The target is a MoaD family protein from Eubacteriales, or possibly one domain of it.

Its sequence is: MIEIRLKTILGIVNLVGGLKEQKVYIEQDARVFDLLEILVLKYGHEFKQKIFDDSMEINRGIAMFINGRNIYALDGLKTKLCLGDEFLIFPPVGGG

The binder is a nanobody of 117 residues, which starts as: QVQLQESGGGLVQPGGSLRLSCAASGFTLKDYDLRWYRQAPGEEREFVAFIFYGGSLINYADSVKGRFTISRDNGKNTLYLQMNSLKPEDTAVYFCVAKEFDDRASWGQGTQVTVSS

The predicted pose of the binder on its target:
């Protein structure tokens, strides 16, 4: 298991227990979508609907960052997470 | 390259059951999100069911919840759809889909399911 730091802001904070920052423990070599699966299982339907549409595609306007870098500048959802990484989920802003 | 082949379709009476299978070749399913879609004549393709590559996260279209069960067997490199309590409205060609989250989707050829008395 490796420890990462999950950060959330705005409307996502209440969907993850009201925590702006929390430690999450994941498997060695886990990728971004492994983390998303863990979070959906832990926080349930309202979190799932914020991140994924009905066809389980990432909702438009959701941005995710590892250590300040957008994951789509890396390997997207297949980007591996490392011990001590900071993972930020940024919700859509504006209309939606 | 990536090839998906559905099987298990057929003609069944209302209330009956079918089990669809989707065998993959040219890749391993364990790294992919897997979906079933269906298409009735004259209609657009409709989402049916989703299973995450880890197997723990599953989602269904409202029209099939409680009647259909998606599953995967990574050891056999196969995706399944168990369809129970079938209705005439379930009549369609059913497609399996393997997708990386970012963009590349592979579609099977489809298998016909017909629910009719």
């Amino acid at each position: 298991m490796i420890e990462i730091r999950l950060k959330t802001i705005l409307g996502i904070v209440n969907l993850v227990g009201g925590l702006k920052e929390q430690k999450v423990y994941i498997e060695q070599d886990a990728r971004v979508f492994d983390l998303l699966e863990i979070l959906v299982l832990k926080y349930g339907h309202e979190f799932k609907q914020k991140i994924f549409d009905d066809s389980m595609e990432i909702n438009r306007g959701i941005a995710m960052f590892i250590n300040g870098r957008n994951i789509y500048a890396l390997d997207g959802l297949k980007t591996k997470l490392c011990l001590g990484d900071e993972f930020l989920i940024f919700p859509p802003v504006g209309g939606g | 390259q990536v090839q998906l082949q559905e099987s298990g379709g057929g003609l069944v009476q209302p209330g009956g059951s079918l089990r669809l299978s989707c065998a993959a070749s040219g890749f391993t399913l364990k790294d992919y999100d897997l979906r079933w879609y269906r298409q009735a004549p004259g209609e657009e393709r409709e989402f049916v069911a989703f299973i995450f590559y880890g197997g723990s996260l599953i989602n269904y279209a409202d029209s099939v919840k409680g009647r259909f069960t998606i599953s995967r067997d990574n050891g056999k490199n196969t995706l399944y759809l168990q369809m129970n309590s079938l209705k005439p409205e379930d009549t369609a060609v059913y497609f399996c889909v393997a997708k990386e989250f970012d963009d590349r989707a592979s579609w099977g050829q489809g298998t016909q399911v017909t629910v009719s008395s």

The site on the target combines helical residues, including Phe33, Asp34, Glu37, Val40 and Leu41, with loop residues such as Arg31, Asp54 to Glu57, and Gly76 to Lys78. Numbering is sequential along each chain and follows no antibody scheme.

All structures and binding outcomes here come from computation, not measurement. Each trial makes substitutions in the baseline, the best binder so far, and they carry forward only if the prediction improves.

## Trial 1: Position 33

Is aspartate 33 to asparagine predicted to give a stronger binder, a weaker one, or no change? A stronger one, which becomes the baseline. In CDR1, Asp33 only grazes the target's Phe33, while Asn33 packs against it, perhaps because a neutral amide sits more easily beside a ring than a charge does. The binder's Asp102 also gains packing and a backbone hydrogen bond at target Leu77.

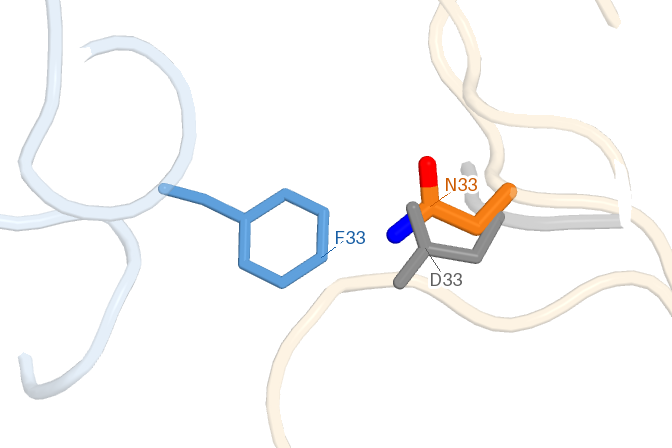
Aspartate 33 to asparagine beside target Phe33, with the old side chain gray, the new one orange and target residues blue. Here and below, any dashes link polar atoms that lie close in one sampled model; the text goes by what most predictions agree on, which may be fewer bonds.

## Trial 2: Positions 52 and 53

If phenylalanine 52 to valine and tyrosine 53 to serine are made together, does predicted binding suffer? No, it holds about steady. In CDR2, valine keeps the phenylalanine's packing on target Phe33 and Glu37. Serine loses the tyrosine's packing and hydrogen bond with target Asp34, which seem dispensable in this combination.

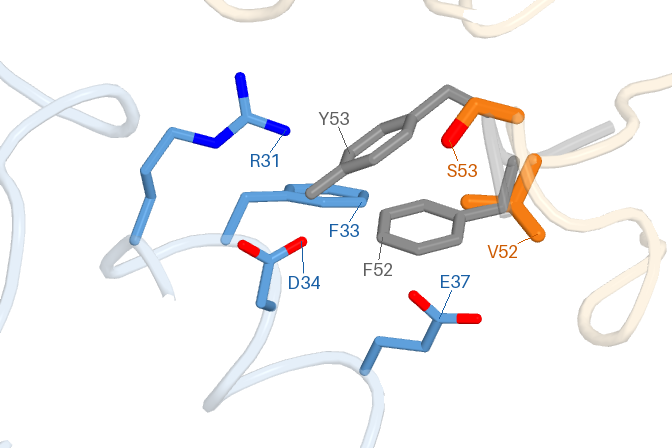
Phenylalanine 52 to valine and tyrosine 53 to serine, near target Phe33, Asp34 and Glu37.

## Trial 3: Positions 57 and 101

Does a variant with leucine 57 to lysine and phenylalanine 101 to glutamate bind more tightly than the baseline? No, predicted binding is far weaker, with no reliable pose. Leu57 in CDR2 normally rests on target Val40 and Met56, and Phe101 in CDR3 on target Arg31, Phe33, Leu77 and Lys78. Both substitutions put charge against nonpolar surface, so either could be responsible.

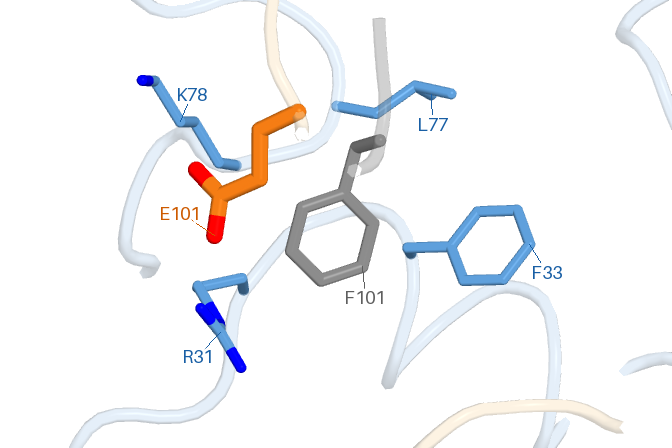
Phenylalanine 101 to glutamate, overlaid on the baseline pose with target Arg31, Phe33, Leu77 and Lys78.

## Trial 4: Position 50

What is the predicted effect of phenylalanine 50 to valine? Negative. Phe50 in CDR2 packs on target Met56. Valine reaches both Met56 and Ser55, but the pose shifts. Despite new contacts elsewhere, the binder's Arg35, Tyr53 and Asn59 lose hydrogen bonds to target Met56, Asp34 and Lys48, respectively. The ring's bulk may help seat the binder.

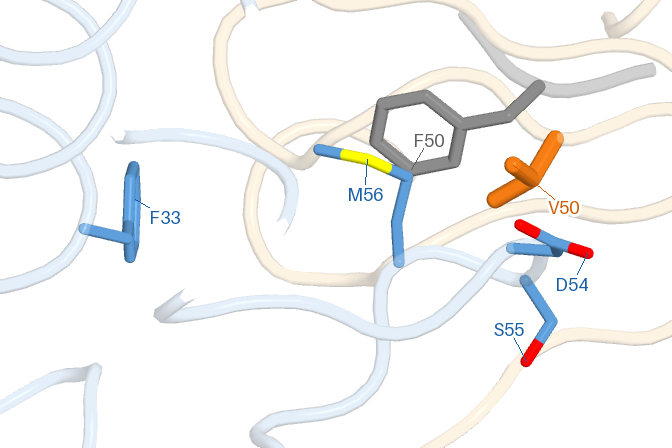
Phenylalanine 50 to valine, near target Asp54, Ser55 and Met56.

## Trial 5: Positions 35 and 53

What does arginine 35 to serine, with tyrosine 53 to asparagine, do to predicted binding? It weakens it greatly, leaving no dependable pose. Arg35 in CDR1 hydrogen bonds to the backbone of target Ser55 and Met56 and forms a salt bridge with target Glu57. Serine has neither the reach nor the charge for this, though the binder's Tyr53, which contacts target Asp34, is also gone.

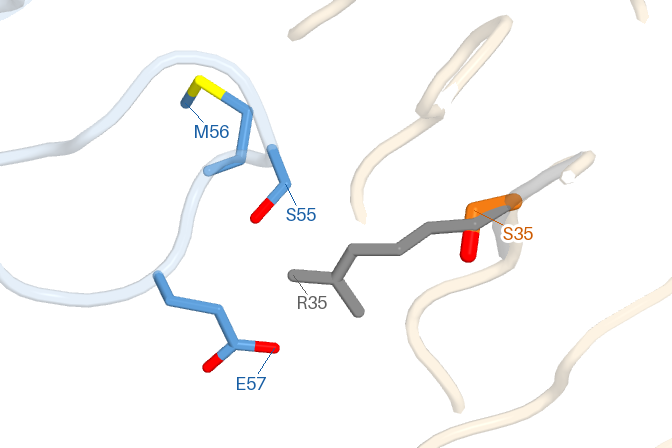
Arginine 35 to serine, overlaid on the baseline pose with target Ser55, Met56 and Glu57.

## Trial 6: Positions 35 and 53 again

Where does arginine 35 to glutamine, with tyrosine 53 to serine, fall: stronger, weaker or unchanged? Far weaker in the prediction, again without a settled pose. Glutamine is longer than serine but cannot form a salt bridge with target Glu57. Because the binder tolerates Ser53 in trial 2, albeit with a different partner, losing Arg35 is the likelier cause.

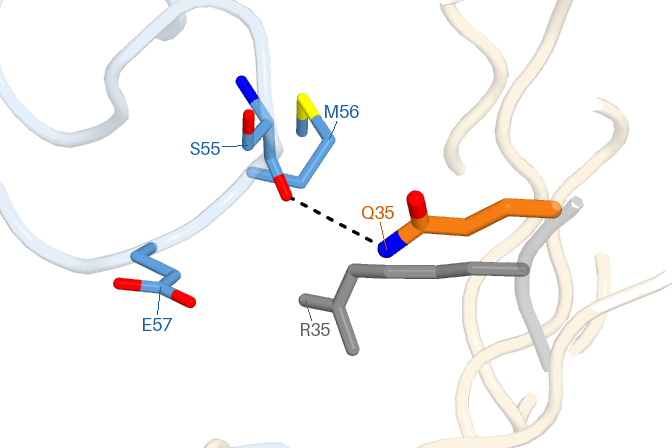
Arginine 35 to glutamine, beside target Ser55, Met56 and Glu57.

## Trial 7: Position 103

Would aspartate 103 to glutamate hurt binding? No, the prediction stays about level. Neither residue makes a lasting target contact from this CDR3 position, and the charge is conserved.

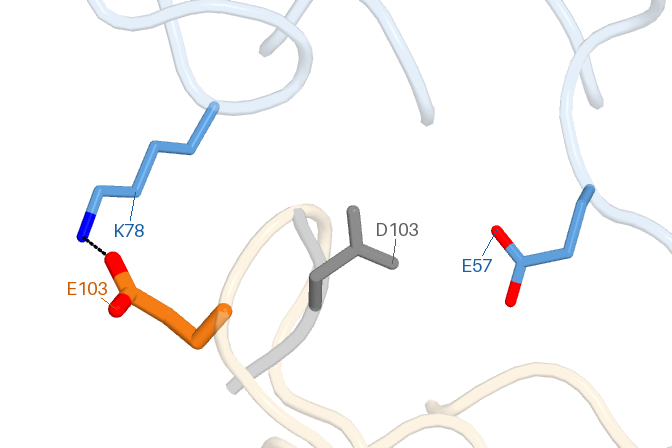
Aspartate 103 to glutamate, shown with target Glu57 and Lys78.

## Trial 8: Position 56

Does serine 56 to threonine tighten binding? No, predicted binding is essentially unchanged. Both CDR2 residues carry a hydroxyl and both hydrogen bond to target Glu37, so the extra methyl seems to add little.

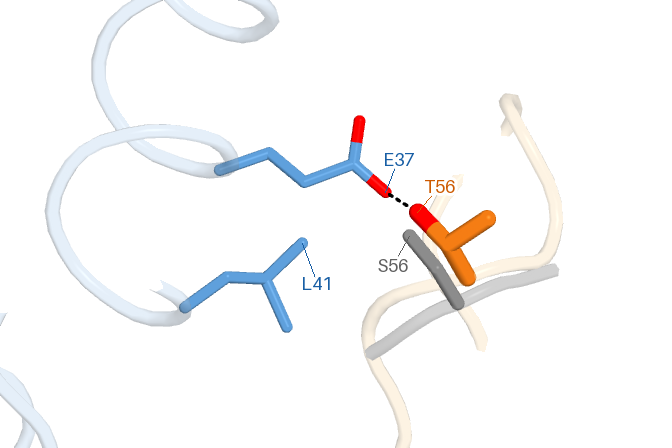
Serine 56 to threonine, near target Glu37 and Leu41.

## Trial 9: Positions 50 and 52

What is the modelled effect of phenylalanine 50 to isoleucine with phenylalanine 52 to leucine? Strongly negative, and no trustworthy pose emerges. The binder gives up one ring on target Met56 and another on target Phe33 and Glu37. Both replacements are hydrophobic, so shape probably matters. The earlier valine results point toward position 50, without settling it.

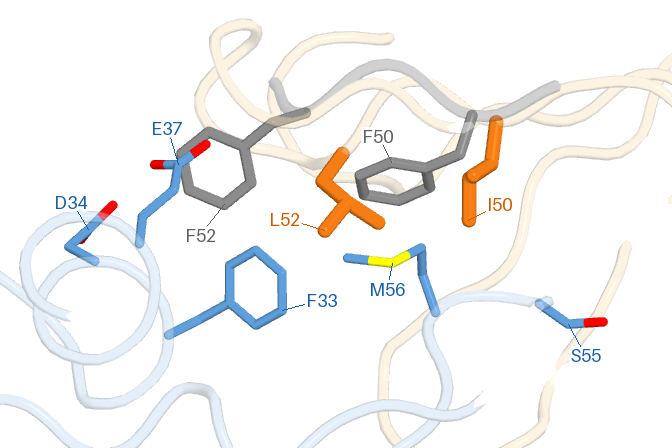
Phenylalanine 50 to isoleucine and phenylalanine 52 to leucine, with target Phe33, Glu37 and Met56.

## Trial 10: Positions 33 and 101

What do asparagine 33 to valine and phenylalanine 101 to threonine do to binding? They sharply weaken it in the prediction, and the pose becomes uncertain. Both original residues pack on target Phe33, and the binder's Phe101 also spans target Arg31, Leu77 and Lys78. Small branched side chains may not cover that surface, though this pair cannot assign the cost.

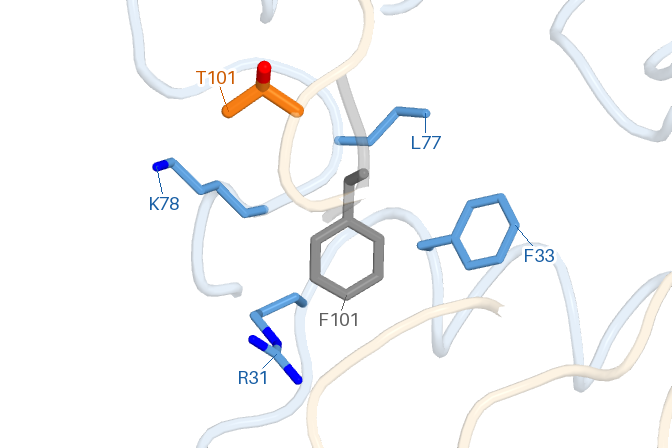
Phenylalanine 101 to threonine, overlaid on the baseline pose with target Arg31, Phe33, Leu77 and Lys78.

## Trial 11: Positions 54 and 100

Stronger, weaker or unchanged: how does the prediction sort glycine 54 to serine with glutamate 100 to tyrosine? Much stronger, and both join the baseline. Neither old residue holds a steady target contact at this stage. Ser54 in CDR2 now hydrogen bonds to target Glu37, while Tyr100 in CDR3 brushes target Arg31 and Lys78. The binder's Tyr53 also gains packing on target Phe33. The hydrogen bond is a plausible contributor, but neither substitution is tested alone.

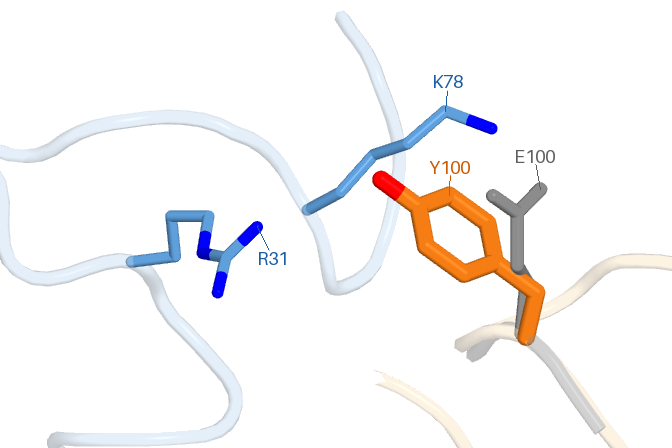
Glutamate 100 to tyrosine, near target Arg31 and Lys78.

## Trial 12: Position 53

If tyrosine 53 to arginine is made, does predicted binding suffer? Yes. Arginine forms a salt bridge with target Asp34 but gives up the tyrosine's packing on target Phe33 and Asp34. The binder's Ser56 also loses its hydrogen bond to target Glu37. The new charge pair apparently cannot offset these losses.

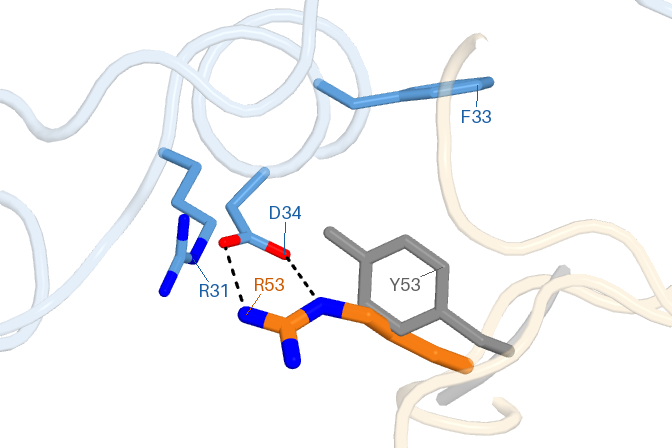
Tyrosine 53 to arginine, beside target Arg31, Phe33 and Asp34.

## Trial 13: Positions 57 and 100

Does leucine 57 to proline, with tyrosine 100 to asparagine, bind more tightly than the baseline? No, it is predicted to be far weaker, with no clear pose. The binder's Leu57 packs on target Val40 and Met56, while Tyr100 only skims target Arg31 and Lys78. Proline shortens the side chain and constrains the backbone, making it a suspect, though the asparagine may contribute.

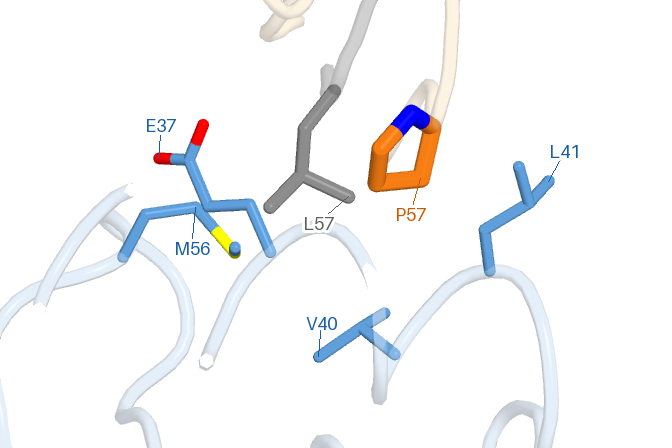
Leucine 57 to proline, near target Glu37, Val40, Leu41 and Met56.

## Trial 14: Positions 50 and 100

How does phenylalanine 50 to isoleucine, with tyrosine 100 to tryptophan, affect predicted binding? Very negatively. Isoleucine still packs on target Met56, and tryptophan, like tyrosine, grazes target Arg31 and Lys78. The binder's Ser56 loses its hydrogen bond to target Glu37 while Tyr53 gains one, and its Phe52 now reaches target Met56. These modest changes do not explain so large a drop.

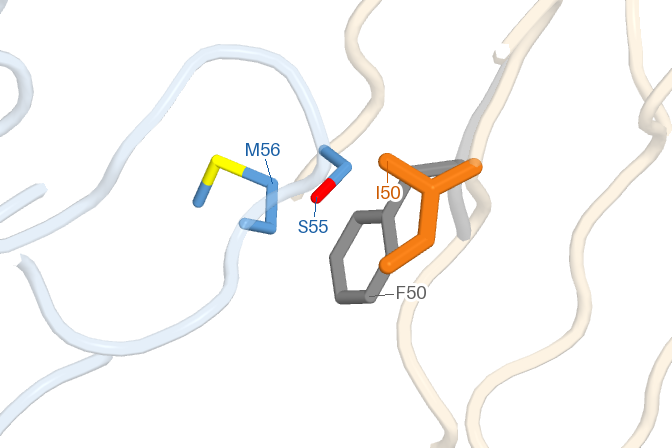
Phenylalanine 50 to isoleucine, beside target Ser55 and Met56.

## Trial 15: Position 101

What does phenylalanine 101 to threonine do on its own? It greatly weakens predicted binding. Threonine keeps the packing on target Phe33 and Lys78 but loses Arg31 and Leu77, even as the binder's Asn33 regains contact with target Phe33. A broad, nonpolar ring seems needed to span this patch.

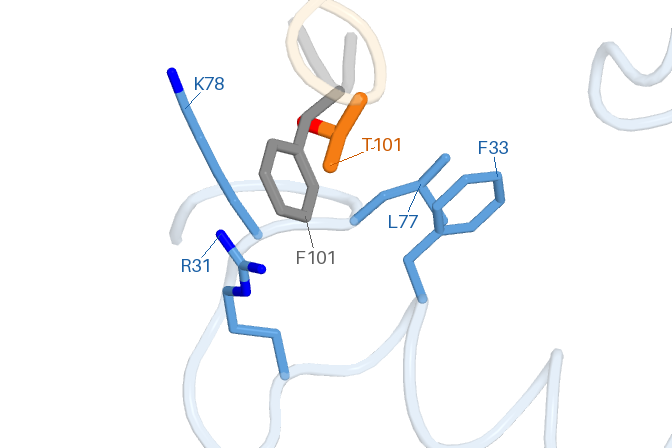
Phenylalanine 101 to threonine, among target Arg31, Phe33, Leu77 and Lys78.

## Trial 16: Positions 56 and 103

Is serine 56 to isoleucine, with aspartate 103 to glutamate, expected to bind more strongly, more weakly or the same? Much more strongly, and both carry forward. Ile56 trades a hydrogen bond with target Glu37 for hydrophobic packing on target Leu41. Asp103 has a salt bridge to target Lys78 in this baseline, which fades to a light touch with glutamate.

Elsewhere, the binder's Asp31 pairs with target Arg31, its Tyr53 bonds to the backbone of target Asp34, and its Leu57 backbone bonds to target Glu37. Glu103 is neutral in trial 7, which hints that isoleucine drives the gain, though that baseline differs.

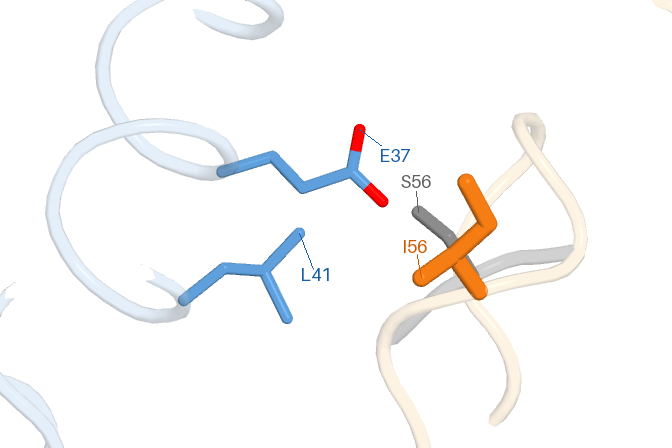
Serine 56 to isoleucine, near target Glu37 and Leu41.

## Trial 17: Positions 50 and 100 again

Would phenylalanine 50 to valine with tyrosine 100 to phenylalanine harm predicted binding? Yes, severely. Valine still meets target Met56, but Phe100 only grazes target Lys78, where tyrosine now packs. Some packing appears elsewhere, yet the salt bridge and both hydrogen bonds gained in trial 16 disappear. This fits the cost of Val50 alone, although the missing tyrosine hydroxyl may add to it.

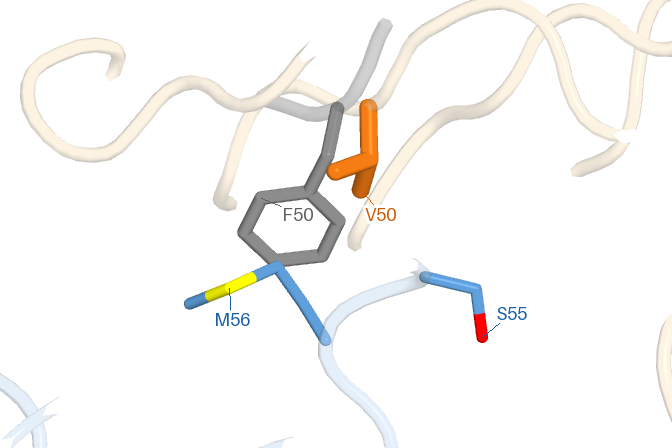
Phenylalanine 50 to valine, beside target Ser55 and Met56.

## Trial 18: Position 54

Does serine 54 to threonine make a tighter binder? No, predicted binding is about the same. Threonine preserves the hydrogen bond to target Glu37 and adds packing there, to no evident benefit. The shared hydroxyl may be what counts.

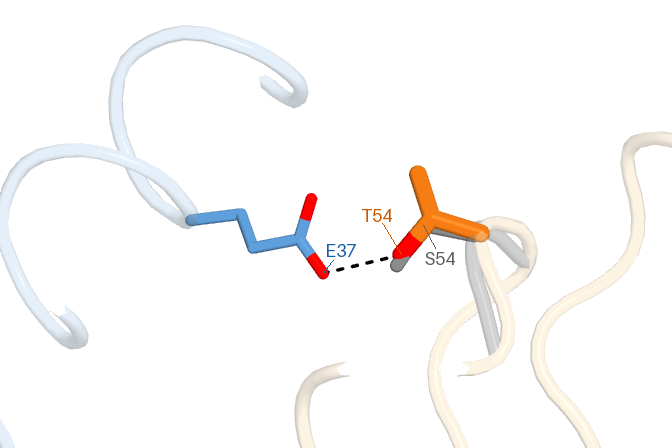
Serine 54 to threonine, beside target Glu37.

## Trial 19: Positions 53 and 101

What is the computed effect of tyrosine 53 to threonine with phenylalanine 101 to histidine? Strongly negative. Threonine loses the tyrosine's hold on target Phe33 and Asp34. Histidine keeps target Arg31, Leu77 and Lys78 but misses Phe33, and the binder's Asp31 loses its salt bridge. Removing two rings from target Phe33 may explain the drop, even though the binder's Asn33 now packs there.

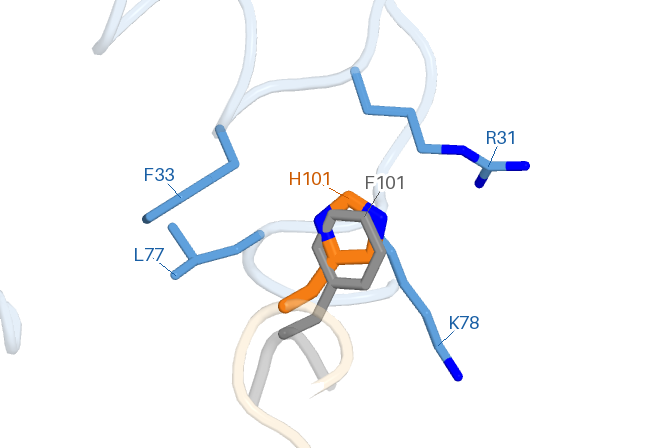
Phenylalanine 101 to histidine, among target Arg31, Phe33, Leu77 and Lys78.

## What this target wants

The best design comes from trial 16, with a confidently modelled interface and far stronger predicted binding than the start. It carries Asn33, Ser54, Ile56, Tyr100 and Glu103.

Its sequence is: QVQLQESGGGLVQPGGSLRLSCAASGFTLKDYNLRWYRQAPGEEREFVAFIFYSGILINYADSVKGRFTISRDNGKNTLYLQMNSLKPEDTAVYFCVAKYFDERASWGQGTQVTVSS

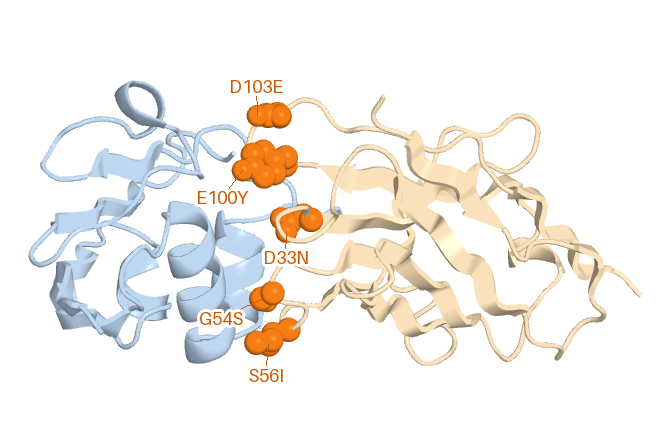
The final complex, with the target pale blue, the binder pale orange and side chains that differ from the start as orange spheres.

The predictions most clearly favor phenylalanine at binder position 50, on target Met56, and at 101, across target Arg31, Phe33, Leu77 and Lys78. Paired substitutions also support the binder's Arg35, which grips the target loop from Ser55 to Glu57, and Leu57, on target Val40 and Met56.

Along the target's helix, they favor a small hydroxyl side chain at binder position 54 for Glu37, a hydrophobic isoleucine at 56 for Leu41, and tyrosine over arginine at 53 for Phe33 and Asp34. Asparagine is preferred to aspartate at binder position 33, though it has no steady contact in the best design. Tyr100, on target Lys78, is worth keeping, but its contribution is never isolated.

The predictions argue against shrinking the rings at binder positions 50 and 101, removing the charge at 35, or putting lysine or proline at 57. They also warn against trading packing for a salt bridge at 53, even with the target's Asp34 within reach.